Design review of an antibody Fv against Hyphomicrobiales acylphosphatase

The target was acylphosphatase from Hyphomicrobiales: MIANVIRHVVFRGRVQGVGFRDFVLEEAAQQGLEGWVRNRADRVSVEAVFSGPGDVVATVIEVCRMGPPAARVDALDQRDGTTQELALGQPGSFVRVPTL

The starting Fv, with VH and VL each numbered sequentially, was: VH: DVQLQESGPSLVKPSQTLSLTCSVTGDSVKKYAWSWIRKFPGNRLEYMGYVSNSGSTAYNPSLKSRISITRDTSKNQYYLDLNSVTTEDTATYYCANKGGSYWGQGTLVTVSA VL: DIVLTQSPATLSVTPGNSVSLSCRASQSVGIALHWYQQKSHESPRLLIKYVFMRASGIPSRFSGSGSGTDFTLSINSVETEDFGMYFCQQAYGQHLTFGGGTKLEIK

Modelled complex:
Amino acid sequence: MIANVIRHVVFRGRVQGVGFRDFVLEEAAQQGLEGWVRNRADRVSVEAVFSGPGDVVATVIEVCRMGPPAARVDALDQRDGTTQELALGQPGSFVRVPTL
Amino acid sequence: DVQLQESGPSLVKPSQTLSLTCSVTGDSVKKYAWSWIRKFPGNRLEYMGYVSNSGSTAYNPSLKSRISITRDTSKNQYYLDLNSVTTEDTATYYCANKGGSYWGQGTLVTVSA
Amino acid sequence: DIVLTQSPATLSVTPGNSVSLSCRASQSVGIALHWYQQKSHESPRLLIKYVFMRASGIPSRFSGSGSGTDFTLSINSVETEDFGMYFCQQAYGQHLTFGGGTKLEIK
């Protein structure tokens, strides 16, 4: 629980156009996590990679499942992420990356 | 070490605009969401609003017609403007990040004729 | 507005004893509930974020529990430095709100 992890997460539902990426970025940055967030081209998914202490990452993911009031997270897929996935962002920070 | 410091007048006349500055050191104001909170006599806390890291704002509905929160990333500061004040706006005003980890010392603002 | 009701309004305790402070939300806030301490002439201090997570530098005698609408801050073996005001704050709604506070005082 306290070891550093990398987690890959896809939030599905009403998650685009509702301030969801800003919400994810703000929460992760406030907790000092590394990683990134992006919209998926499917218009119903937001993808994120979180890196940091395991308990902090798990908490931020649960907070993001709630999302901002305008959002509705219907499903959440998660798995261990890779260092190559993490590298899409910037070391030491949590950033937006382009839609894919 | 993020540190916040409120500055501005301690006395404002009714009907004027209360303007406060929060100076942020130790990290960039662009990185977080930043809020204003006030404490009335009697120990009641009121969340006034915030400016997000993207620059968008959210305000307490009871203040929405009178409040403006802005930031200046070049000065690493953010601001409160509260228009048309009355004696009921007398309070200690705090700047803080939205997550609540960093708070200024607070500044007492008295609204009096 | 999401209303947070804290109880009791005042709690008197002898140092060394344990206490629990209650915060009830008018609607579910999930785990988006934080606890603050404010001593006389000081700024609020974050104790617990997201119901369970102690903020940096907070002693292990402070702990939080709950979810949804019912939340508890527990203080094991109260120390004299713990006396003061305690506030809960929800961070779920677009408009964030504080509870009315609980005063912890020496018995």
């Amino acid at each position: 629980m306290i070891a550093n992890v990398i987690r890959h997460v896809v939030f599905r539902g009403r998650v685009q156009g509702v301030g969801f990426r800003d919400f994810v970025l703000e929460e992760a940055a406030q907790q000092g996590l590394e990683g990134w967030v992006r919209n998926r081209a499917d218009r119903v998914s937001v993808e994120a990679v979180f890196s940091g202490p395991g308990d902090v990452v798990a908490t931020v993911i649960e907070v993001c499942r709630m999302g901002p009031p305008a959002a509705r997270v219907d499903a959440l897929d998660q798995r261990d992420g890779t260092t190559q996935e993490l590298a899409l962002g910037q070391p030491g920070s949590f950033v937006r990356v382009p839609t894919l | 070490d993020v540190q916040l410091q409120e500055s501005g007048p301690s006395l404002v006349k009714p009907s004027q605009t209360l303007s406060l500055t929060c100076s942020v050191t130790g990290d960039s104001v662009k990185k977080y969401a930043w809020s204003w909170i006030r404490k009335f006599p009697g120990n009641r806390l009121e969340y006034m609003g915030y400016v997000s890291n993207s620059g968008s704002t959210a305000y307490n509905p009871s203040l929405k017609s009178r409040i403006s929160i802005t930031r200046d990333t070049s000065k690493n500061q953010y601001y409160l403007d509260l228009n048309s004040v009355t004696t009921e706006d007398t309070a200690t005003y705090y700047c803080a990040n939205k997550g609540g980890s960093y708070w200024g010392q607070g500044t007492l603002v008295t609204v009096s004729a | 507005d999401i209303v947070l009701t804290q109880s009791p309004a005042t709690l008197s305790v002898t140092p060394g004893n344990s206490v629990s402070l209650s915060c009830r939300a008018s609607q579910s806030v999930g785990i988006a509930l934080h606890w603050y301490q404010q001593k006389s002439h000081e700024s609020p201090r974050l104790l617990i974020k997201y119901v369970f997570m102690r903020a940096s530098g907070i002693p292990s005698r402070f702990s939080g529990s709950g979810s949804g609408t019912d939340f508890t801050l527990s203080i094991n073996s109260v120390e004299t430095e713990d006396f003061g005001m305690y506030f809960c704050q929800q961070a779920y709604g677009q408009h964030l709100t504080f509870g009315g506070g609980t005063k912890l005082e020496i018995k």

All structures and binding effects here are computed predictions, not experimental findings.

Round 1 changed S to R at VH position 56 and Q to E at VL position 94, where neither residue had steadily touched the target. The pair was predicted to outperform the starting design and became the template, the best design so far and the basis for further substitutions. VH R56 grazed target D22, VH Y32 gained target A29, and VL E94 found no steady partner. Positive charge near an acidic residue may have helped.

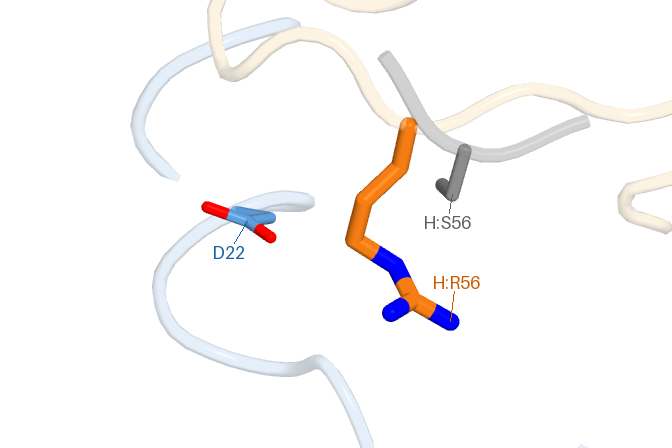
S to R at VH position 56 near target D22, with the old side chain gray, the new one orange and the target blue. Throughout, dashed lines are the polar contacts of just the one model drawn; only those that persist from model to model count as bonds in the text.

Round 2 changed N to S at VH position 53 and R to N at VH position 56, which had touched target L25 and D22 respectively. So edited, the Fv was expected to bind less strongly. VH S53 hydrogen-bonded to target E26, but VL Y92 lost target P69 to VL E94. Removing the positive charge may have outweighed the new bonds.

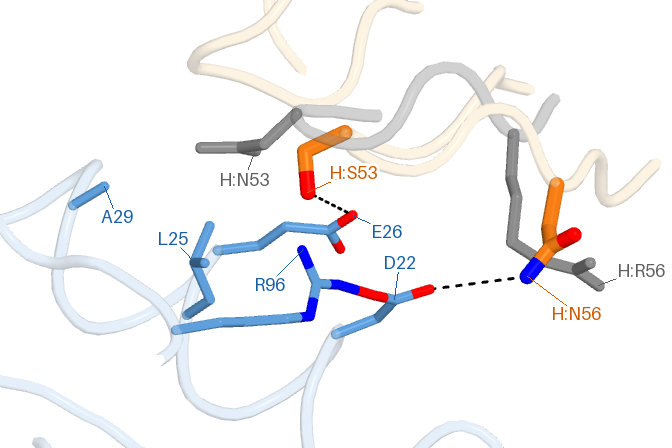
N to S at VH position 53 and R to N at 56, with target D22, L25 and E26.

Round 3 changed A to F at VL position 32, where alanine had just reached target M66. Predicted affinity worsened sharply. The ring packed against target F23, V63 and M66, but VL K49 and Y50 lost packing on target Q31 and T59, suggesting that its bulk displaced them.

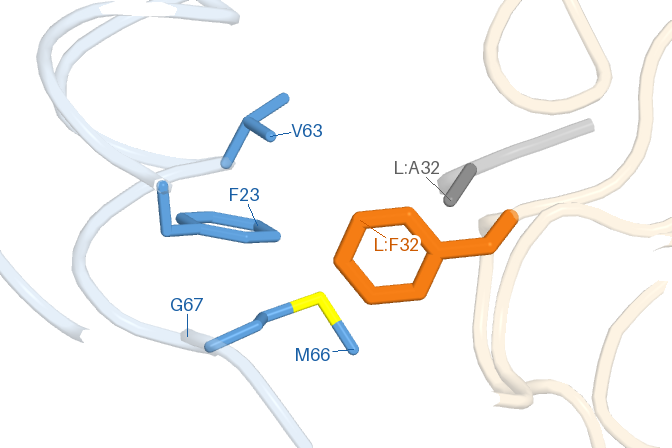
A to F at VL position 32, with target F23, V63 and M66.

Round 4 changed Y to R at VL position 50. The tyrosine had hydrogen-bonded to target E27 and lain against Q31, T59 and V63. The variant was predicted to underperform the template badly and could not be placed reliably. Arginine probably could not replace a ring that offered both flat packing and a hydroxyl.

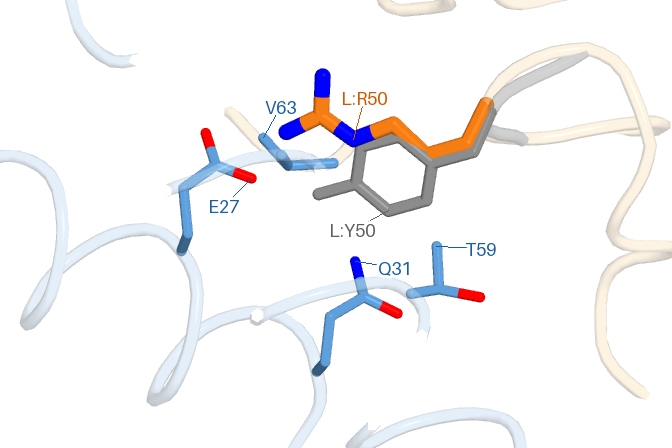
Y to R at VL position 50, overlaid on the template's pose, with target E27, Q31, T59 and V63.

Round 5 changed S to R at VH position 54, a hydrogen-bond partner of target D22, and K to F at VH position 98, a salt-bridge partner of target E26. The Fv was expected to bind far less strongly. No dependable pose emerged, perhaps because two partners for acidic residues were replaced at once.

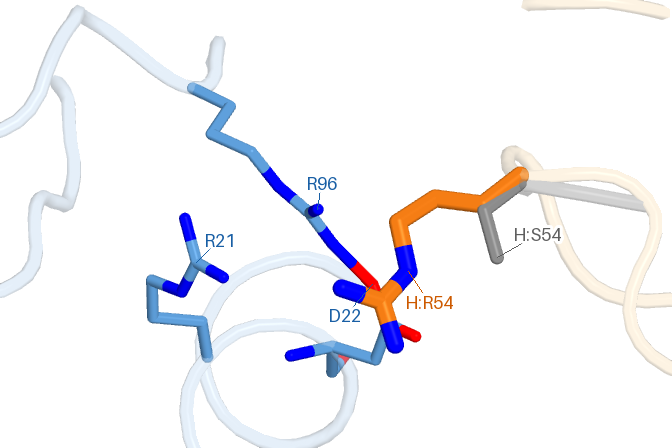
S to R at VH position 54, overlaid on the template's pose, with target R21, D22 and R96.

Round 6 changed R to D at VH position 56 and G to S at VL position 93, which had brushed target D22 and P69 respectively. Computed affinity fell steeply, and the pose was uncertain. Aspartate may have been repelled by target D22, though losing a flexible glycine could also have mattered.

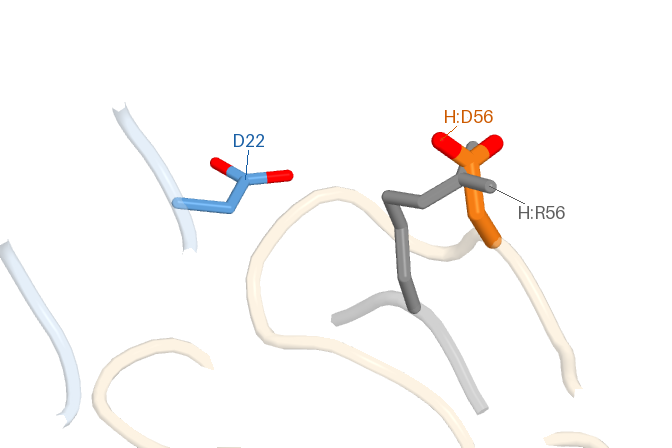
R to D at VH position 56, with target D22.

Round 7 changed N to V at VH position 53, which had rested on target L25, and M to L at VL position 53, which had rested on target V56 and T59. The pair was predicted to roughly match the template and was not kept. Valine met target E26 and leucine added target D55, possibly offsetting the loss of the VH K98 salt bridge.

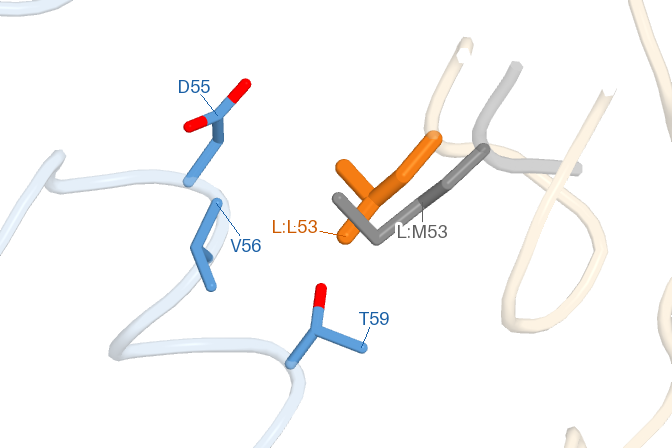
M to L at VL position 53, with target D55, V56 and T59.

Round 8 changed V to Y at VL position 29, which had grazed target M66, and K to Y at VL framework position 49, which had hydrogen-bonded to target Q31. The Fv was expected to bind less strongly. VL Y29 made no steady contact, and VL Y49 touched target Q31 without the hydrogen bond, a plausible cost.

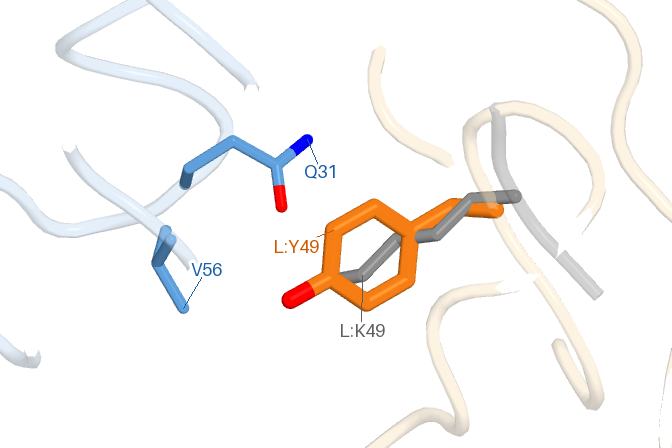
K to Y at VL position 49, with target Q31 and V56.

Round 9 changed N to R at VH position 53, beside target L25, and I to P at VL position 31, against target E62 and V63. Predicted affinity worsened. Proline kept both contacts and arginine met target E26, but VH Y32 lost its packing and VH K98 its salt bridge. Round 7 had tolerated similar losses, so the cause remained unclear.

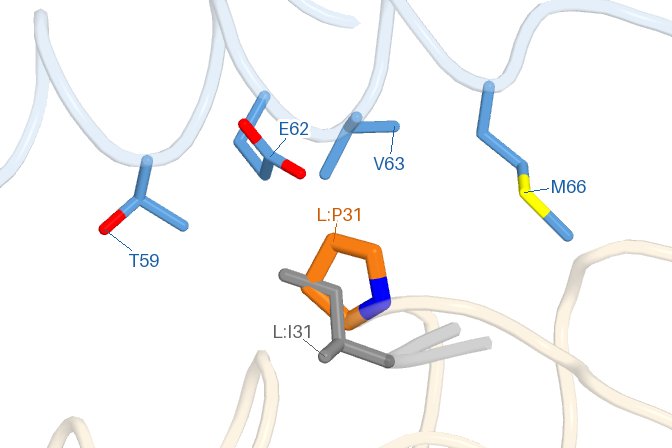
I to P at VL position 31, with target E62 and V63.

Round 10 changed A to P at VH position 33, where alanine had packed against target E26. This substitution was predicted to outperform the template and was kept. Proline spanned target E26, A29 and Q30, and VH Y50 gained a hydrogen bond to target E26, although VH Y32 lost packing. The compact, rigid ring probably seated the loop better against the helix.

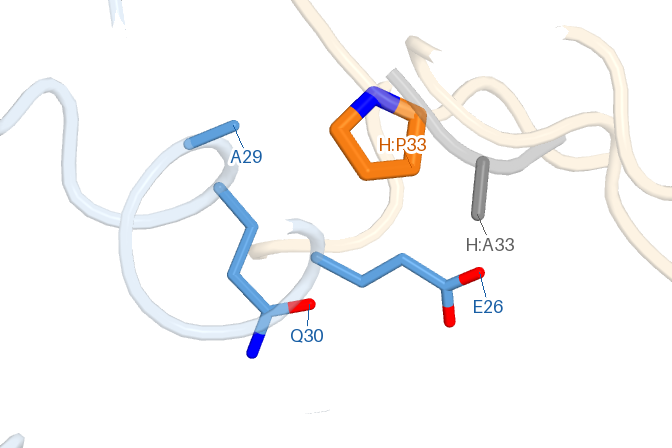
A to P at VH position 33, with target E26, A29 and Q30.

Round 11 changed K to W at VH position 98, where lysine now hydrogen-bonded to target Q30. The Fv was expected to bind less strongly. Tryptophan lay against target E27 and Q30, while VH P33 and N53 lost target A29. A bulky neutral ring seemed less suited than lysine to this acidic stretch.

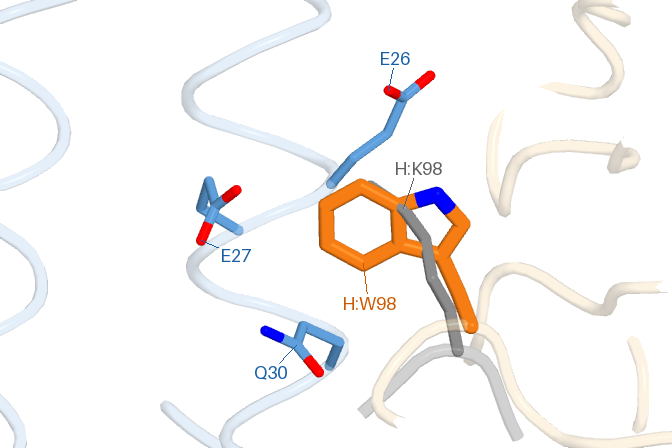
K to W at VH position 98, with target E26, E27 and Q30.

Round 12 changed G to H at VH position 99 and A to L at VL position 32, which had lightly touched target Q30 and M66 respectively. Modelled affinity worsened greatly. Histidine hydrogen-bonded to target E27 and Q30 and leucine met target V63 and M66, but VH P33 and Y50 lost contacts. As in round 3, bulk at VL position 32 may have shifted the fit.

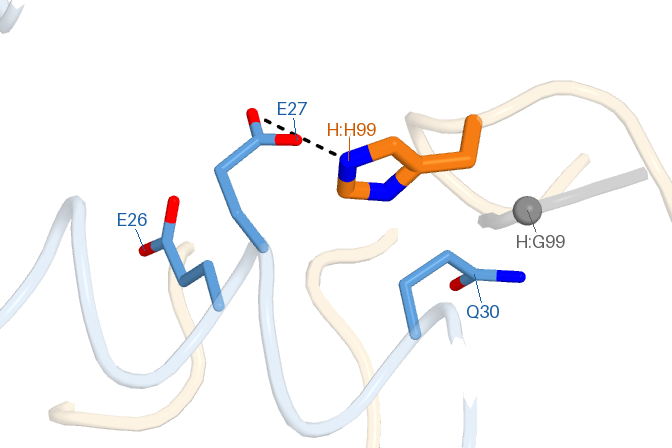
G to H at VH position 99, with target E26, E27 and Q30.

Round 13 changed R to N at VH position 56, by now salt-bridged to target E26, and N to Y at VH position 97, which had skimmed target Q30. The pair was predicted to fall far short of the template, with no reliable pose. Losing the salt bridge was a likely contributor.

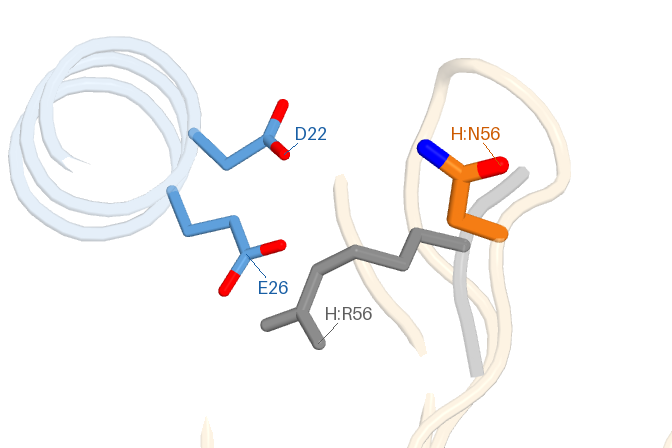
R to N at VH position 56, overlaid on the template's pose, with target D22 and E26.

Round 14 changed G to A at VH position 99, which had grazed target Q30, and A to Q at VL position 91, which had made no steady contact. The Fv was expected to bind more strongly and became the template. Both new residues hydrogen-bonded to target Q30, alanine through a backbone bond, and VH K98 gained a salt bridge to target E27. Engaging that glutamine from both chains probably helped, though neither substitution was tested alone.

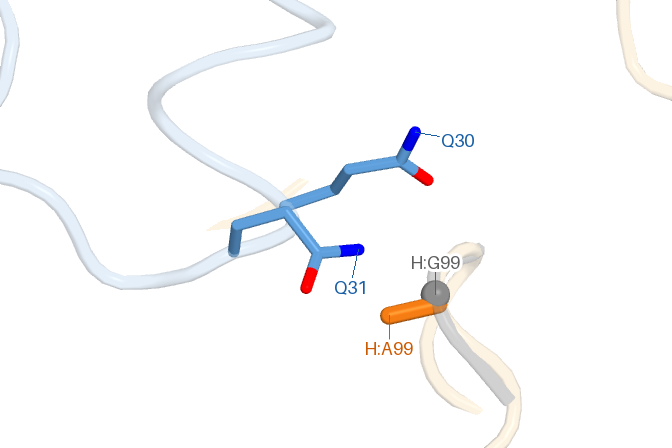
G to A at VH position 99, with target Q30 and Q31.

Round 15 changed Y to R at VH position 50, hydrogen-bonded to target E26, and N to T at VH position 53, which had touched target A29 and bonded to the target F94 backbone. Predicted affinity worsened. VH R50 formed a salt bridge to target E26 while VH R56 lost its own, and threonine made only glancing contacts. The arginines may have competed for one carboxylate.

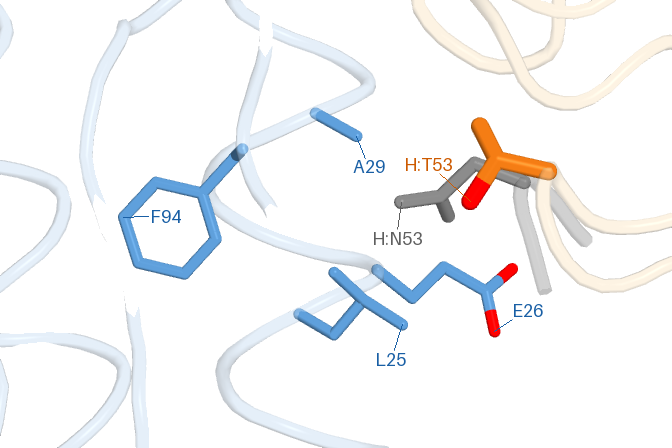
N to T at VH position 53, with target L25, A29 and F94.

Round 16 changed S to H at VH position 52, packed against target E26, and S to V at VH position 54, just within reach of target L25. The pair was predicted to underperform the template by a wide margin. Histidine hydrogen-bonded to target E26 and valine packed against L25, but VH P33, N53 and R56 lost packing, suggesting crowding.

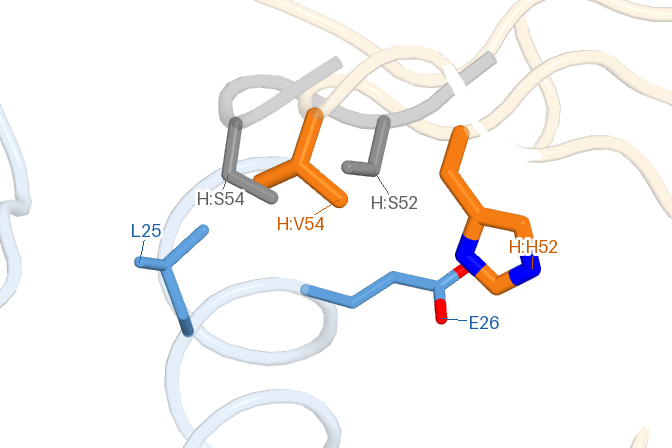
S to H at VH position 52 and S to V at 54, with target L25 and E26.

Round 17 changed Y to L at VH position 32, which had brushed target A29 and G32, and S to Y at VH position 52, against target E26. The Fv was expected to bind far less strongly. Leucine made only light contact, and VH Y52 met target E26, which lost its packing with VH P33 and its bond to VH Y50. Again, VH position 52 seemed too tight for a ring.

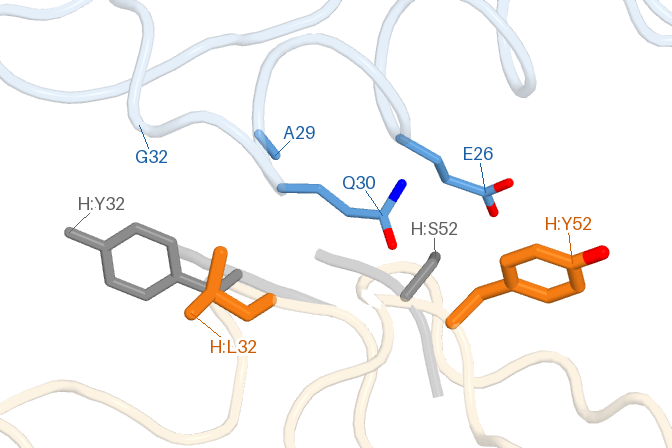
Y to L at VH position 32 and S to Y at 52, with target E26, A29, Q30 and G32.

The best design came from round 14 and was predicted to bind far better than the start. It carried VH P33, R56 and A99 with VL Q91 and E94: VH: DVQLQESGPSLVKPSQTLSLTCSVTGDSVKKYPWSWIRKFPGNRLEYMGYVSNSGRTAYNPSLKSRISITRDTSKNQYYLDLNSVTTEDTATYYCANKAGSYWGQGTLVTVSA VL: DIVLTQSPATLSVTPGNSVSLSCRASQSVGIALHWYQQKSHESPRLLIKYVFMRASGIPSRFSGSGSGTDFTLSINSVETEDFGMYFCQQQYGEHLTFGGGTKLEIK

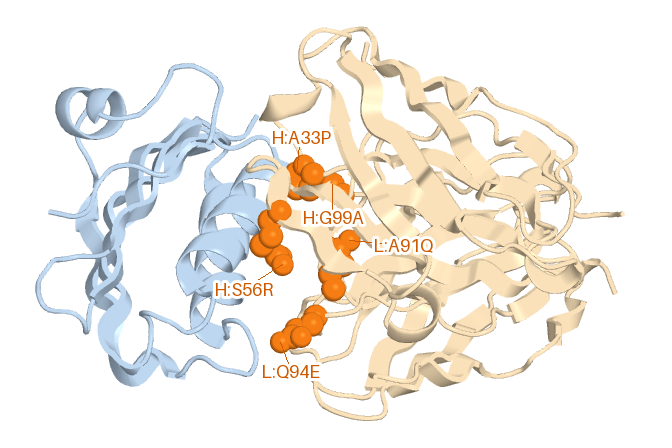
The final complex, with the target pale blue, the Fv pale orange and side chains that differ from the start as orange spheres.

The predictions favored a polar grip on the target helix bearing E26, E27, Q30 and Q31. Around target E26, they favored compact VH P33, small S52, hydrogen-bonding Y50 and positive R56, with VH N53 bonding to target backbone nearby. Target E27 paired with positive VH K98, Q30 with small VH A99 and polar VL Q91, and Q31 with VL K49. Aromatic VL Y50 linked this helix to target T59 and V63, while VL I31, M53 and Y92 supplied hydrophobic packing out to target M66 and P69.

The predictions disfavored bulk at VL position 32, rings at VH positions 52 and 98, arginine in place of either Y50, and the loss of VH R56, although much of that evidence came from paired substitutions. Larger side chains often gained contacts of their own while established ones were lost, and the predictions did not favor that trade.